Q: The target is the probable flagellum biosynthesis repressor FlbT from Mesorhizobium japonicum: MTNTLKISLKPNEKIYINGAVIRVDRKVTIELMNDVQFLLESHVIQADQASTPLRQLYFIVQVMLINPAGADDAREMFRRSLPLLIASFEDAEICSALKQIDRMVGEDHIYEALKAIRSLYPLERRALGGNDDVPGAPRPLAVGARY

The starting binder is a nanobody, numbered sequentially along its chain: QVQLVESGGGMVQPGGSLRLSCAASGFTRGPYPMSWVRRAPGKGPEWVSVIGSRGGVTSYADSVEGRFTISRDNAKNTLYLQMNSLKPEDTALYYCARGLAFLLGLPLYWGQGTQVTVSS

Where does it sit?

A: On FlbT's helices around F59 and M77 to S88, and along a loop around L141. The binder's CDR2 covers target L84 to S88, CDR3 reaches F59, and the framework meets L141. These structures and binding effects, however plausible, are computed rather than measured.

Q: Binder G105, in CDR3, only grazes target A47, A142 and A145. Would you expect G105→E to loosen the hold?

A: No, it is predicted to tighten it, so this design becomes the reference, the best so far and the basis for further mutations. E105 rests against target G144, and binder L104 gains a backbone hydrogen bond with target L141, which may secure that loop.

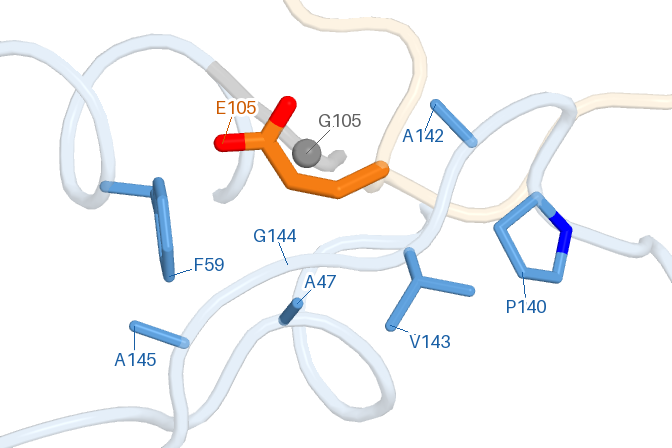
G105→E, old residue gray and new orange, with target residues including A47, A142 and G144 in blue. Only one of the repeated predictions is pictured each time, with dashes for its possible hydrogen bonds; some don't hold up in repeat predictions, and the text doesn't count them.

Q: Binder S53, in CDR2, touches target S88 and hydrogen-bonds to it through both backbone and hydroxyl. How do you rate S53→A?

A: Harmful, by the prediction, so serine stays. Alanine keeps the packing and backbone bond, leaving the lost hydroxyl bond as a possible cost in this setting.

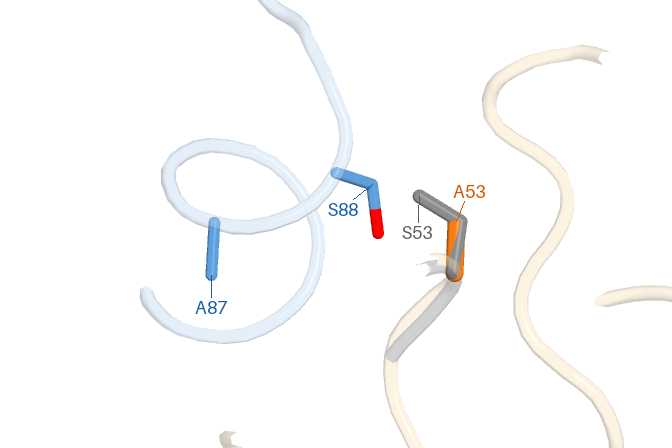
S53→A beside target A87 and S88.

Q: Binder G55 in CDR2 has no steady contact, while L103 in CDR3 touches target F59, I60 and M77. What's the verdict on G55→R with L103→I?

A: Favourable: predicted binding improves, and both enter the reference. I103 meets the same hydrophobic patch, R55 finds no steady partner, and binder E105 adds target A142. The contacts don't reveal which mutation helps.

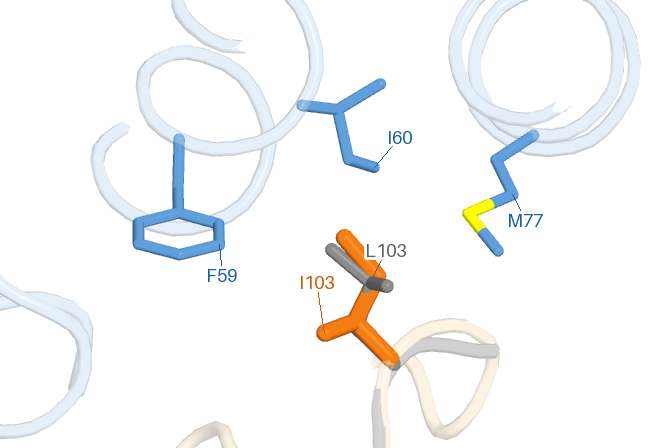
L103→I beside target F59, I60 and M77.

Q: Binder G52 brushes target L84 and S88, and its neighbour S53 bonds to S88. After G52→A with S53→A, does binding go down?

A: No, it is expected to stay level, and neither is kept. A52 contacts target L84 and A87, while binder Y60 and D62 lose their bonds to target R80. Gains and losses may cancel.

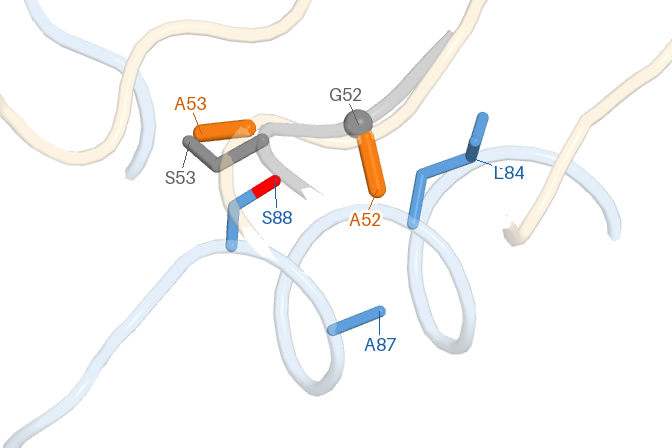
G52→A and S53→A beside target L84, A87 and S88.

Q: Binder E105 lies against target A142 and G144. How does E105→W compare with the reference?

A: Its predicted affinity falls short. Tryptophan reaches target F59, V143 and G144, but a bulky ring may suit this spot less than flexible, polar glutamate.

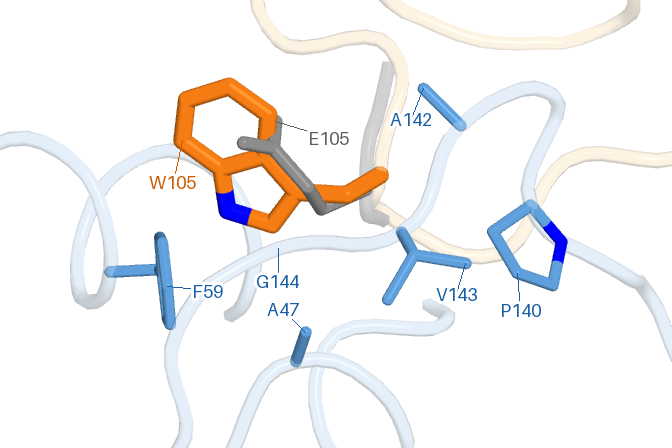
E105→W near target F59, V143 and G144.

Q: Binder P107, in CDR3, touches target D48, A50, S51, P138 and R139. Would you expect P107→H to loosen the hold?

A: Yes, the modelled hold loosens. Histidine trades those contacts for packing and a backbone bond with target L141. Binder W47 and S59 also lose target R80, which may contribute.

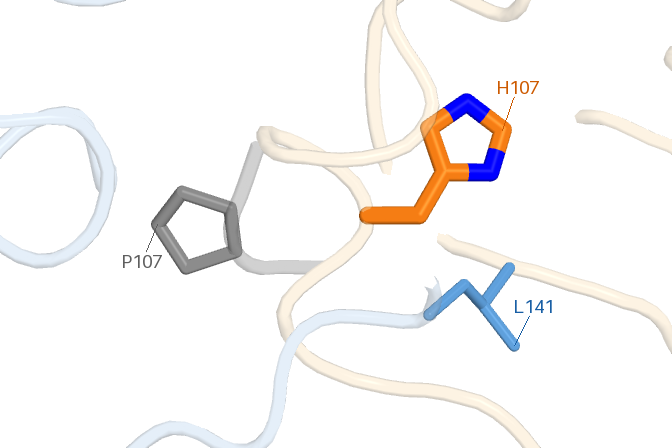
P107→H beside target L141, with the old binder laid onto the new pose.

Q: Binder L104 touches target L141 and forms backbone bonds with L141 and A142, while P107 sits as before. How do you rate L104→P with P107→L?

A: Neutral, as predicted here, so the reference stands. P104 only skims those residues, but L107 takes up packing and a backbone bond with target L141, perhaps compensating.

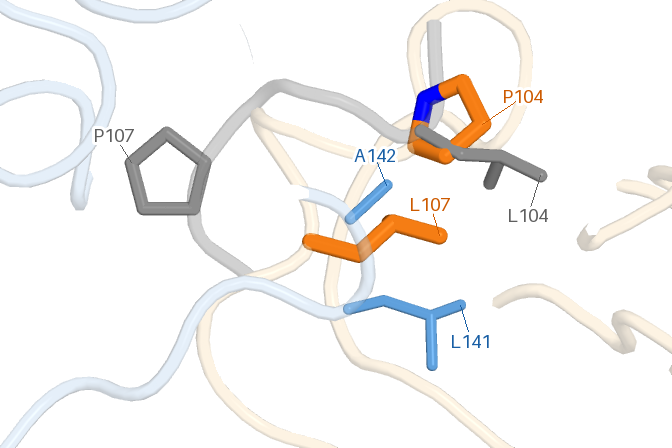
L104→P and P107→L near target L141 and A142, with the old binder laid onto the new pose.

Q: Binder L100, in CDR3, touches target L84 and L85, and its backbone bonds to Q56. What's the verdict on L100→F together with L104→P at the loop contact?

A: Unfavourable, with weaker predicted binding. F100 contacts target S81, L84 and L85 but loses the Q56 bond. P104 keeps the loop bonds and adds target M77. The ring may fit poorly, though this pair doesn't isolate it.

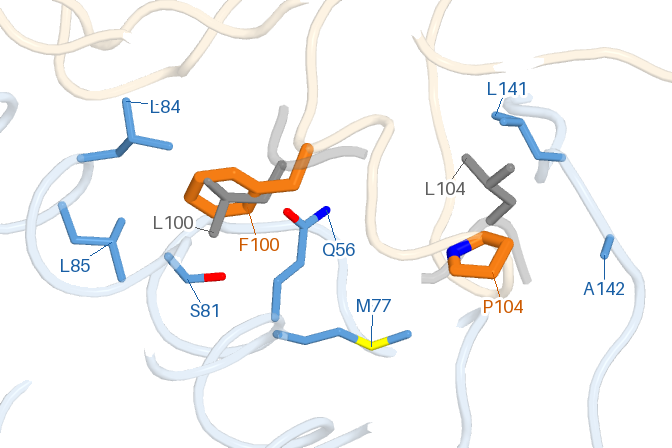
L100→F and L104→P with target Q56, M77, L84, L85 and L141.

Q: After L100→T alone, replacing that same leucine against target L84 and L85, does binding go down?

A: Yes, predicted binding drops sharply. Threonine loses that packing and the Q56 bond, hardly reaching target Q56 and S81. It is probably too short and polar for this hydrophobic patch.

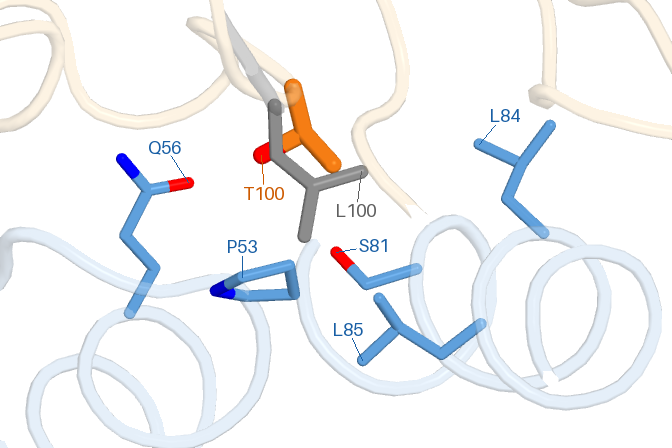
L100→T near target Q56, S81, L84 and L85.

Q: Binder G52 still brushes target L84 and S88, and L104 still bonds to the loop. How does G52→A with L104→P compare with the reference?

A: It slightly outperforms it in predicted affinity, and both are kept. A52 meets target L84 and A87, while P104 adds target M77 and retains the backbone bonds. Either new contact could help.

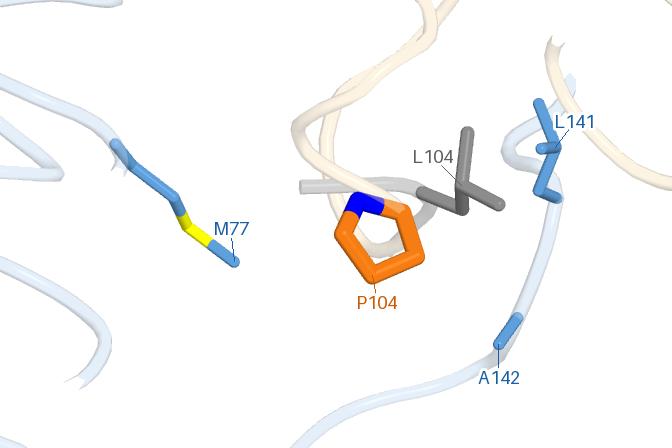
L104→P beside target M77, L141 and A142.

Q: In this reference, binder S53 touches target S88 and bonds through backbone and hydroxyl. Would you expect S53→A to loosen the hold now?

A: No, the computed hold tightens, and A53 joins the reference. It again keeps the packing and backbone bond without the hydroxyl, so its contacts don't explain the reversal. The mutations adopted since may change how the loops settle.

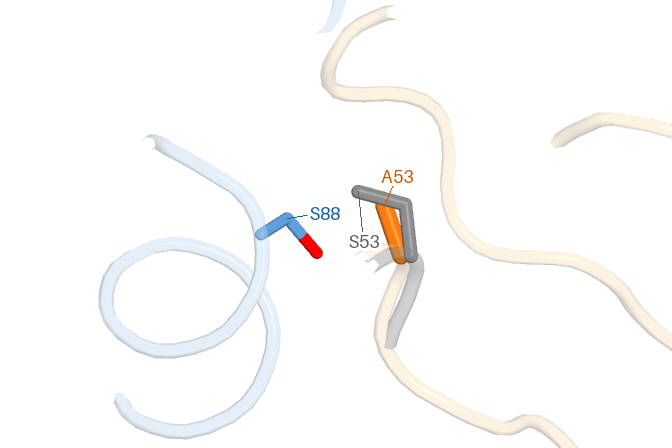
S53→A beside target S88.

Q: Binder V57, in CDR2, touches target P83, L84 and A87, and E105 now touches target F59 and G144. How do you rate V57→W with E105→L?

A: Most likely harmful, according to the prediction. W57 keeps the same partners, while L105 makes a backbone bond with target V143 and contacts A145 to Y147. The pose shifts and binder A52 loses target L84, but either mutation could be responsible.

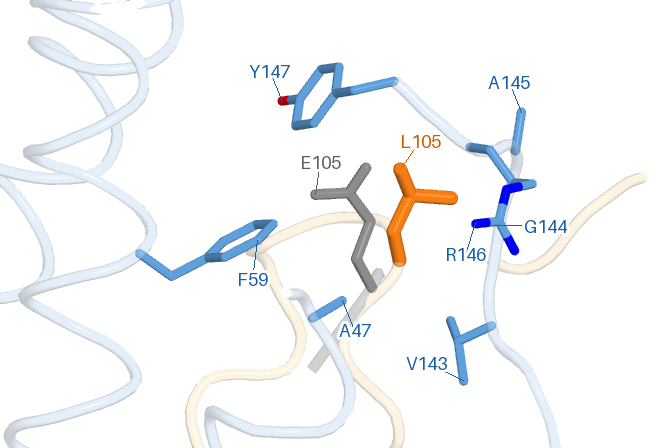
E105→L near target F59 and V143 to Y147.

Q: Binder E105 remains on target F59 and G144, and P107 on target A50 and P138. What's the verdict on E105→F with P107→M?

A: Unfavourable: modelled binding weakens. F105 adds target A47 and A142, and M107 switches to target L141. This would fit a dislike of rings at 105, though methionine may share the blame.

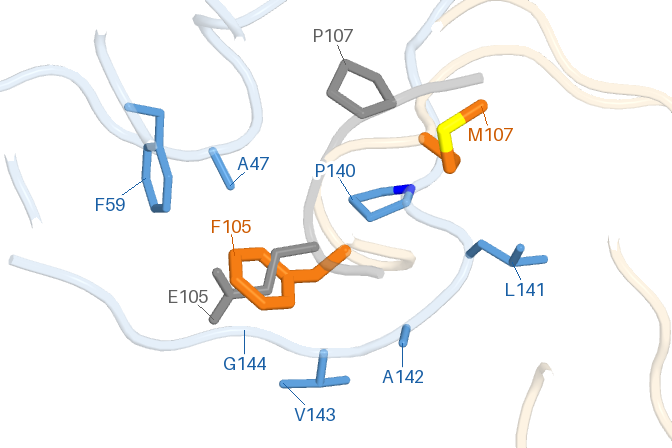
E105→F and P107→M near target A47, F59, L141 and A142.

Q: After P107→L alone, replacing the proline against target A50 and P138, does binding go down?

A: No, it is predicted to stay level, and proline remains. L107 gains packing and a backbone bond with target L141 as binder P104 loses its own bond there, apparently an even trade.

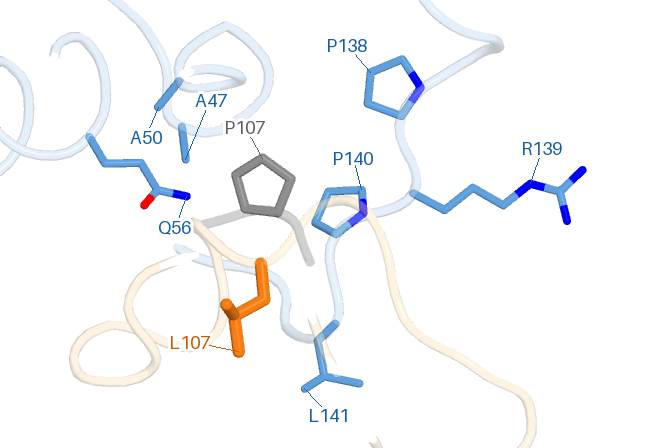
P107→L near target A50, P138 and L141.

Q: Which design comes out best overall?

A: The one carrying G52→A, S53→A, G55→R, L103→I, L104→P and G105→E, predicted to bind far better than the start, with a confidently modelled interface: QVQLVESGGGMVQPGGSLRLSCAASGFTRGPYPMSWVRRAPGKGPEWVSVIAARRGVTSYADSVEGRFTISRDNAKNTLYLQMNSLKPEDTALYYCARGLAFIPELPLYWGQGTQVTVSS

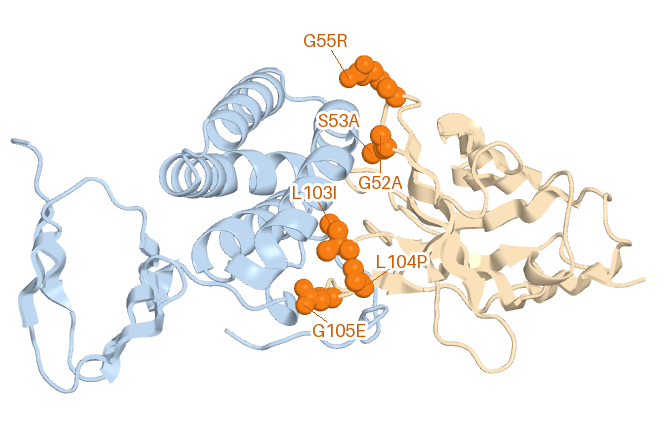
The whole final complex, target pale blue and binder pale orange, with side chains that differ from the start as orange spheres.

Q: What does this target want from a binder?

A: The predictions favour compact hydrophobic side chains on its helices and backbone hydrogen bonds along its loop. Binder A52, A53 and V57 cover target P83 to S88, while I103, P104 and L106 cover the patch formed by target F59, I60 and M77. Binder P104, L108 and W110 bond to the target backbone between R139 and A142.

They also favour glutamate at binder 105 and leucine at 100, although that leucine shows no steady contact in the final model. Position 107 accepts proline or leucine. Avoid threonine at 100 above all, as well as tryptophan at 105 and histidine at 107. Other large hydrophobic residues at 57, 100 and 105 are suspect, but appear only in paired mutations. Alanine at 53 is favoured only in the final background, so judge it alongside the other mutations.